Designing a minibinder for a Sphingobacterium lipocalin

The starting design was a 65-residue minibinder, a loop followed by two helices, set against an apolipoprotein D and lipocalin family protein from Sphingobacterium.

Target: MDNKKKSLLLLTAVAAGTALYSILKPVKSAVVVVPDFDMERFVGEWYEIARLDTKWSRNLKNVLLSLAWNDDDSLRLNIQGYDMVQEKYRQRIGRLRYLDDRESGALKVSYINPFYMGYNIVSVDGDYSQVLVFGQNLDYMCILSREKKIPEALREQYLQYAEESGYALEALVWTVQD

Starting binder: QDDIDYDHPDEFDPEEVNSYFDYLYDRLARAPEARRAAILAQIERKRRLLEIFLEFLERKRAEAQ

Folding the sequences together gives this model.
């Protein structure tokens, strides 16, 4: 193999390795949750202000989360929304609990028994009137509010934090609340 | 953060779980090449968790007889 072919082969291997490493390297974000989170104060109704879509949430408007205690130390998470394509309301039920004994904003949610996934409360504002939620990876987040809108300054703060954490803001869906 | 809910075995629905894995494998098949290894690792972790949970269910069934 002449020196040109060796150099080209080595350069191709380095490029492929670098691209593969960059692509396969997991996105690491230090998810800093609120240190004390009172699930009793999370009870009640929350309007979804914004989300990253999942397969389930596509085409939904008027998304409302209703949280109430189950018979144990978990919250029943009832998510309702109107599907603008199917022209009907859809509902999803989750079970939400603290991840561990610290009772922080690190929660876990189960939509499909027996699996839990991360549900991280990273900001609580307005005396439990707004929350910012990051999912297990960069594939989910949402903004929740007791009202159908949030203060503009807080919206900008949440978006800045989400962007700094690695979220693609252009993929964010601003939920229609009418 | 993947975890198993051992406290509600009566809520387990094998058809729902099978449909969920069908969805995950479809997601894998549609994923860009760069994301396939990560998605496959997530699927394999969930399969291991399911196997552990199914062994738990068999033990509970044996104790009930």

Every structure here was computed, and every verdict on binding came from a prediction about the interface, with nothing measured.

The binder's opening loop ran along the target loop from Ile112 to Tyr116 and also reached the target's Asp72, Arg95 and Lys108. Both binder helices leaned on the target's Phe115. Each mutant was built on, and compared with, the best design so far, the incumbent.

Mutant 1. K46L replaced a lysine in the binder's second helix that rested against the target's Phe115. The mutation was predicted to strengthen binding, and this became the incumbent. Leu46 kept that contact while the pose shifted: the binder's Asp2, Phe12 and Pro14 picked up the target's Lys108, Leu11 and Ser7, respectively, and its Tyr20 left Phe115. Leucine probably suited the aromatic ring because it offered a hydrocarbon surface with no charge to bury.

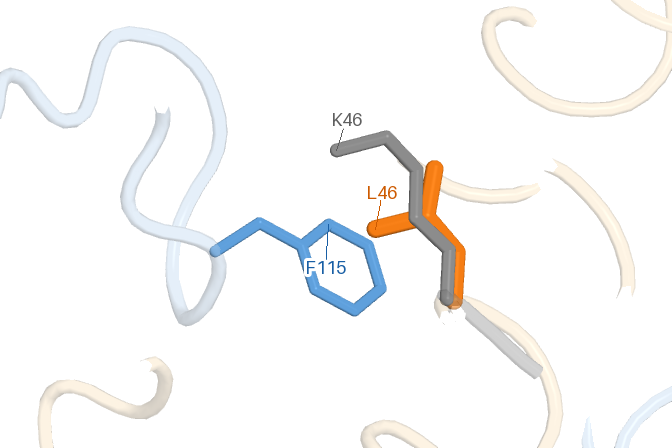
K46L beside the target's Phe115, with the old side chain gray, the new one orange and target residues blue. In every panel, a dashed line is a polar contact in that particular model; a bond that most other predictions lack is treated as absent in the text.

Mutant 2. D3L changed a binder loop aspartate whose backbone was hydrogen-bonded to that of the target's Tyr116. Predicted binding weakened sharply. The backbone bond survived, but the pose moved and the binder lost contacts with the target's Ser7 and Leu11. An exposed position may have been a poor home for leucine, though the contacts did not reveal why the binder moved.

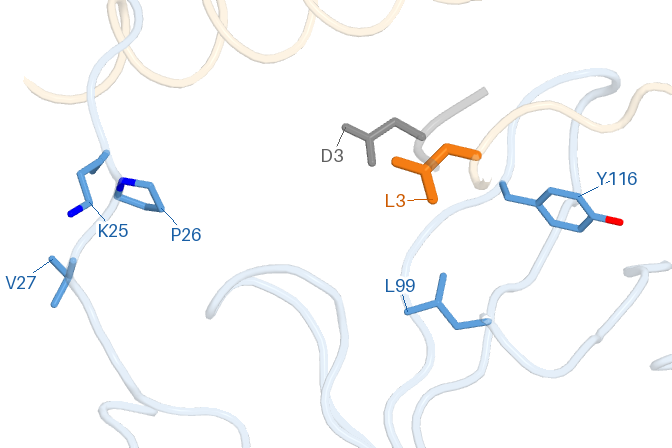
D3L near the target's Lys25, Pro26 and Tyr116.

Mutant 3. E11P/R27D altered the binder's Glu11, which formed a salt bridge with the target's Arg95 and touched Asn113, and its Arg27, which had no regular partner. The pair was predicted to weaken binding greatly, and no reliable pose emerged. Proline could not supply the salt bridge and would have constrained the loop, a plausible cause, although R27D may have contributed.

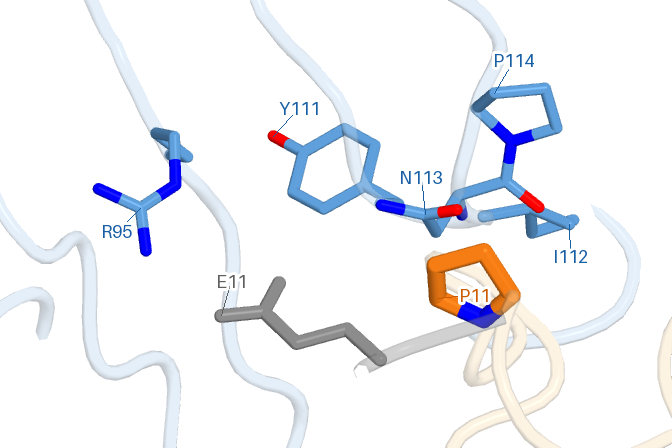
E11P overlaid on the incumbent's pose, near the target's Arg95 and Asn113.

Mutant 4. H8N exchanged a binder histidine that hydrogen-bonded to the target's Asp72 and Arg95, lay against that arginine, and made a backbone-mediated bond to Asn113. This alone was predicted to weaken binding severely. The binder could no longer be placed with confidence. Asparagine can also hydrogen-bond, so the reach and flat face of the histidine ring probably mattered.

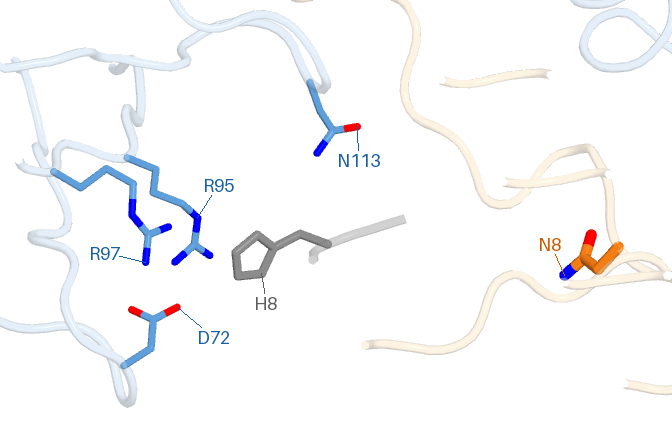
H8N overlaid on the incumbent's pose, with the target's Asp72, Arg95 and Asn113.

Mutant 5. H8T/L46V changed the same histidine, along with the binder leucine lying on the target's Phe115. Binding was predicted to be far weaker, and the pose was again uncertain. Threonine, short and ringless, probably could not span Asp72 and Arg95. Since replacing His8 had been damaging by itself, little could be concluded about valine.

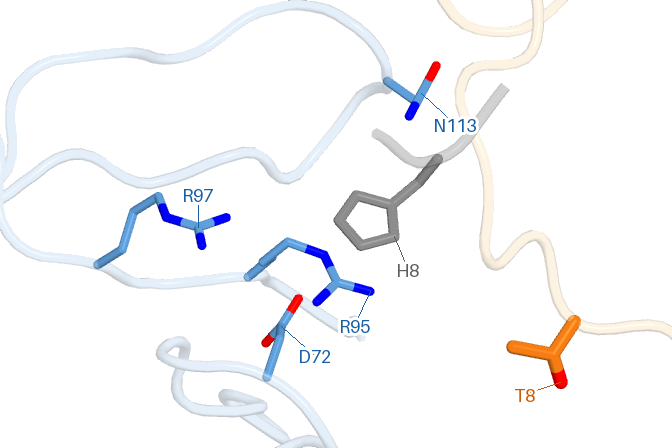
H8T overlaid on the incumbent's pose, near the target's Asp72 and Arg95.

Mutant 6. F12Y added a hydroxyl to a binder ring that sat against the target's Leu11, Asn113 and Pro114. The prediction was a steep weakening of binding, with no dependable pose. The site may have been too closely fitted for an extra atom, or lacked a partner for a polar group.

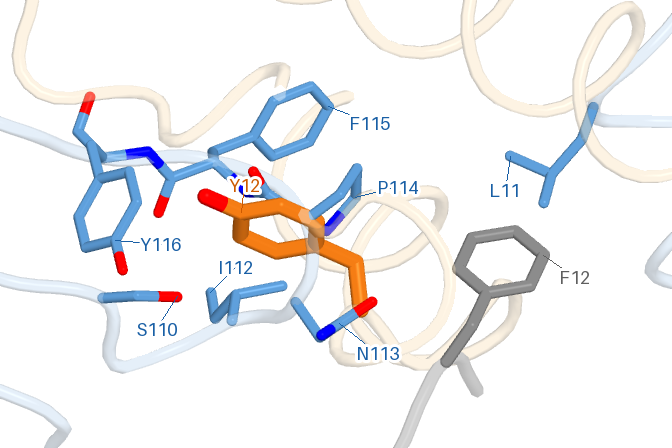
F12Y overlaid on the incumbent's pose, among the target's Leu11, Asn113 and Pro114.

Mutant 7. A38D/R45Y changed two residues of the binder's second helix: Ala38 made no consistent contact, and Arg45 only grazed the target's Ser22, Tyr116 and Gln136. Together they were predicted to strengthen binding, and the mutant took over as incumbent. Asp38 stayed clear of the target, while Tyr45 settled against its Lys25 and Pro26. The binder's Tyr20 regained Phe115, though contacts with the target's Ser7, Val14 and Ala15 were lost. An aromatic ring against proline and lysine's hydrocarbon stem was the likelier source of the gain, but neither mutation was tested alone.

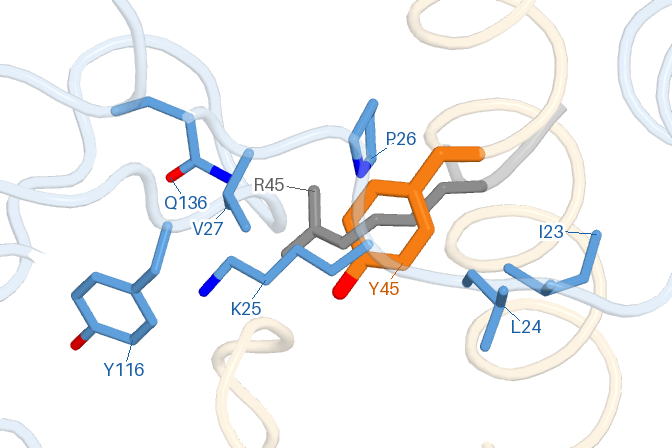
R45Y beside the target's Lys25 and Pro26.

Mutant 8. D3E/L50M lengthened the binder's Asp3, backbone-bonded to the target's Tyr116, and replaced its Leu50, which lay on Phe115. The combination was predicted to weaken binding. Glu3 kept the backbone bond and Met50 touched both Pro114 and Phe115, but the binder's Tyr20 lost Phe115 and its Tyr45 lost Lys25. Either longer side chain could have unsettled the neighboring packing.

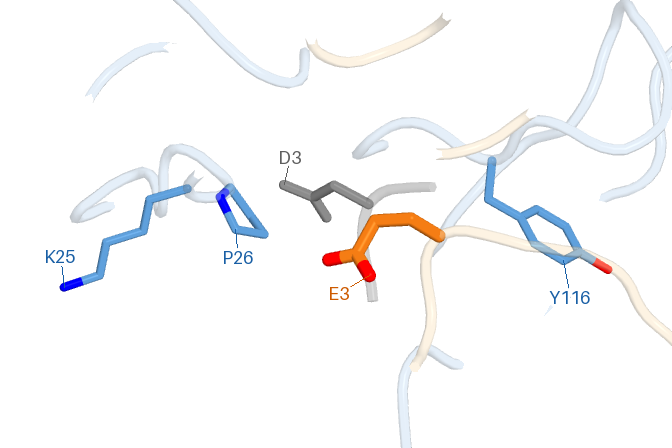
D3E near the target's Lys25, Pro26 and Tyr116.

Mutant 9. L54P replaced a leucine in the binder's second helix that touched the target's Leu11. It was predicted to weaken binding substantially. The binder adopted a different pose, in which Pro54 had no lasting contact. Proline lacks the backbone hydrogen a helix needs, so it probably distorted the helix as well as removing a nonpolar contact.

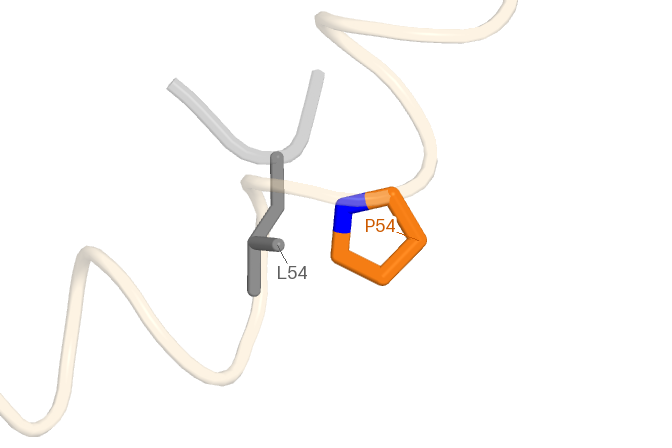
L54P with the two binders overlaid and no target residue near enough to draw.

Mutant 10. F12L returned to the binder's Phe12, which in this incumbent lay against the target's Asn113 and Pro114 and had a backbone-mediated hydrogen bond to Asn113. Much weaker binding was predicted, and no trustworthy pose was found. Leucine kept the nonpolar character without the ring, and tyrosine had kept the ring while adding polarity, so the site seemed to need both the shape and the chemistry of phenylalanine.

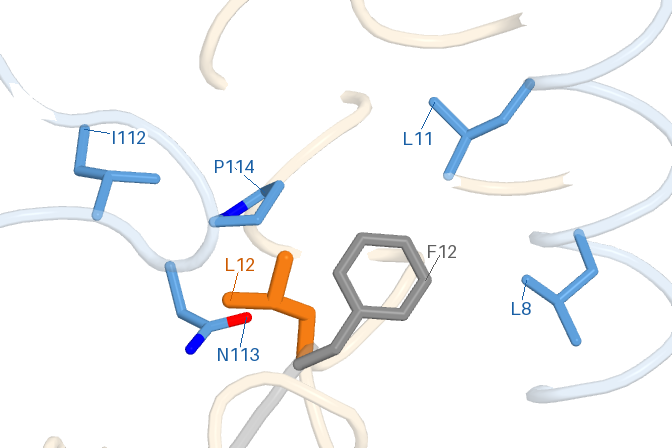
F12L overlaid on the incumbent's pose, near the target's Leu11, Asn113 and Pro114.

Mutant 11. D5N/F21L altered the binder's Asp5, which paired backbones with the target's Pro114 and touched Pro114 and Tyr116, and its Phe21, which met Phe115. These mutations were predicted to weaken binding heavily. Asn5 retained the aspartate's contacts, but Leu21 no longer held the target, and the binder's Glu11 and Phe12 came away from Asn113. Losing the contact between aromatic rings was a reasonable suspect, though the lost charge could also have loosened the loop.

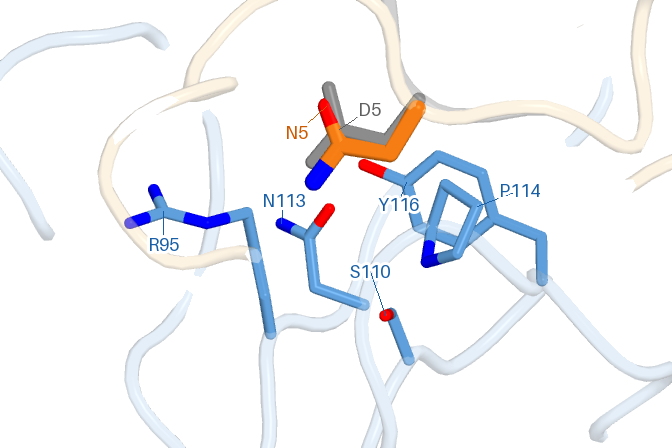
D5N beside the target's Pro114 and Tyr116.

Mutant 12. E16S shortened a glutamate in the binder's first helix that leaned on the target's Ile112. Predicted binding stayed about level, so the incumbent remained. Ser16 only brushed Ile112, and the binder's Arg48 gained a contact with the target's Ser22. The glutamate's contact apparently counted for little, or was offset by the new one.

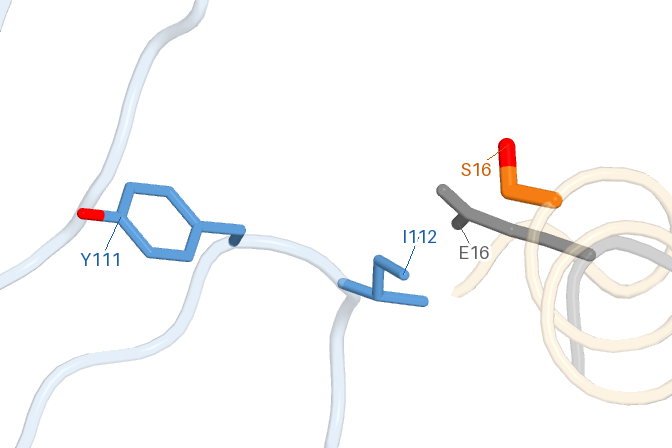
E16S near the target's Tyr111 and Ile112.

Mutant 13. N18V/L49V put valines in place of the binder's Asn18, which skimmed the target's Ser7, and Leu49, which rested on Phe115. Binding was predicted to weaken a great deal. Val18 had no stable contact, Val49 still reached Phe115, and the binder's Phe12 lost its hydrogen bond to Asn113. These small changes hardly explained so large a drop; valine's poor fit in helices may have mattered at either position.

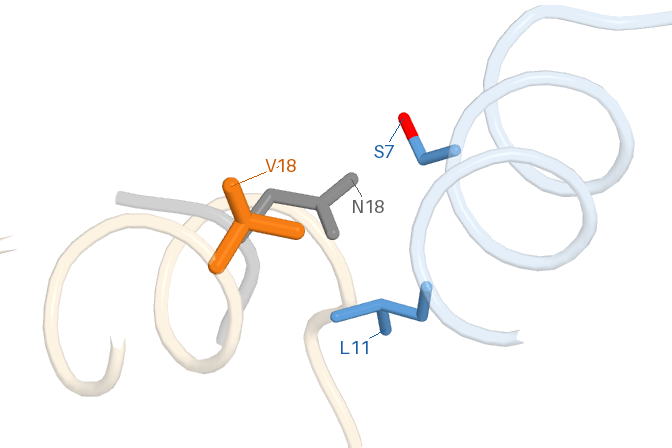
N18V near the target's Ser7 and Leu11.

Mutant 14. E15S/R48K changed two marginal binder residues, Glu15 just reaching the target's Asn3 and Ser7, and Arg48 just reaching Thr18. The pair was predicted to leave binding essentially unchanged and was not kept. Neither replacement held a contact, suggesting that these fringe interactions contributed little.

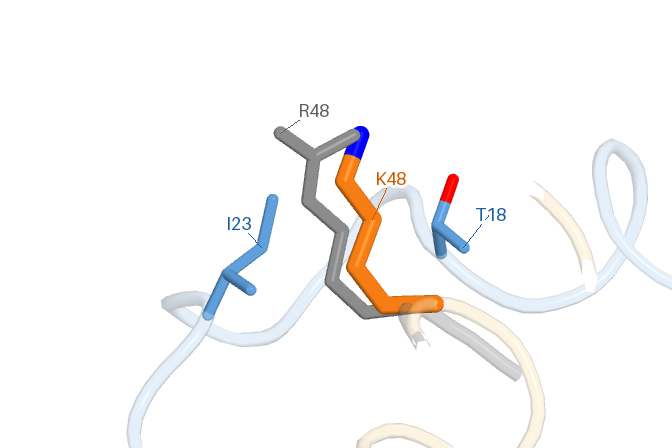
R48K near the target's Thr18 and Ile23.

Mutant 15. D5E/A41R lengthened the binder's Asp5, seated on the target's Pro114 and Tyr116, and enlarged its Ala41, which lightly touched Pro26. A large weakening of binding was predicted, and the pose became unreliable. Glutamate may have fitted the loop badly, or arginine may have crowded Pro26; the two effects could not be separated.

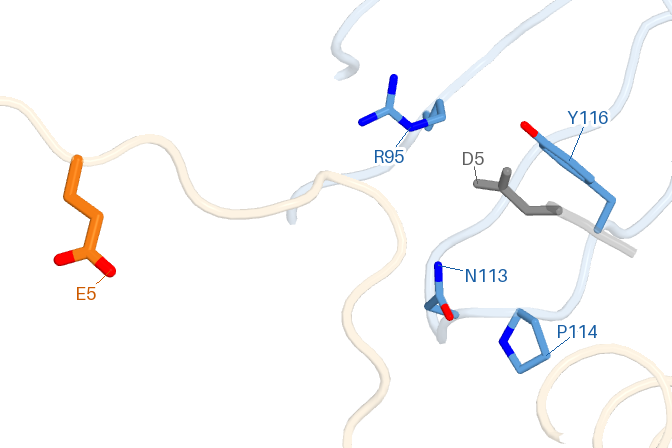
D5E overlaid on the incumbent's pose, near the target's Pro114 and Tyr116.

The best design overall was mutant 7, carrying A38D/R45Y/K46L. It had a confidently modelled interface and was predicted to bind far more strongly than the starting design.

Final binder: QDDIDYDHPDEFDPEEVNSYFDYLYDRLARAPEARRADILAQIEYLRRLLEIFLEFLERKRAEAQ

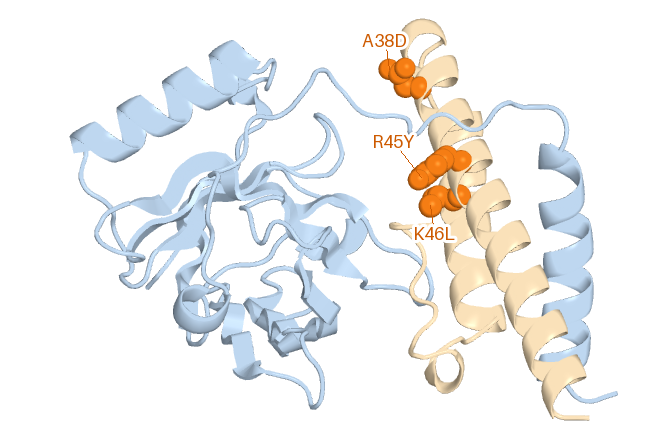
The final complex, with the target pale blue, the binder pale orange and the mutated side chains as orange spheres.

What did this target want from a binder? The predictions favored a loop that paired its backbone with the target's Pro114 and Tyr116, through aspartates at binder positions 3 and 5. On that loop they favored His8 spanning the target's Asp72 and Arg95, and Phe12 against Asn113 and Pro114. An acidic residue at 11 facing Arg95 also seemed useful, on less direct evidence.

From the helices, the predictions favored a nonpolar cradle for the target's Phe115, made of the binder's Val17, Tyr20, Phe21, Leu46, Leu49 and Leu50, with the clearest evidence for leucine over lysine at 46. An aromatic side chain at 45 probably helped by covering the target's Lys25 and Pro26. Binder positions 15, 16 and 48 tolerated the changes tried. The predictions argued against leucine at 3, proline at 54 in the helix, and even conservative-looking substitutes for His8 or Phe12.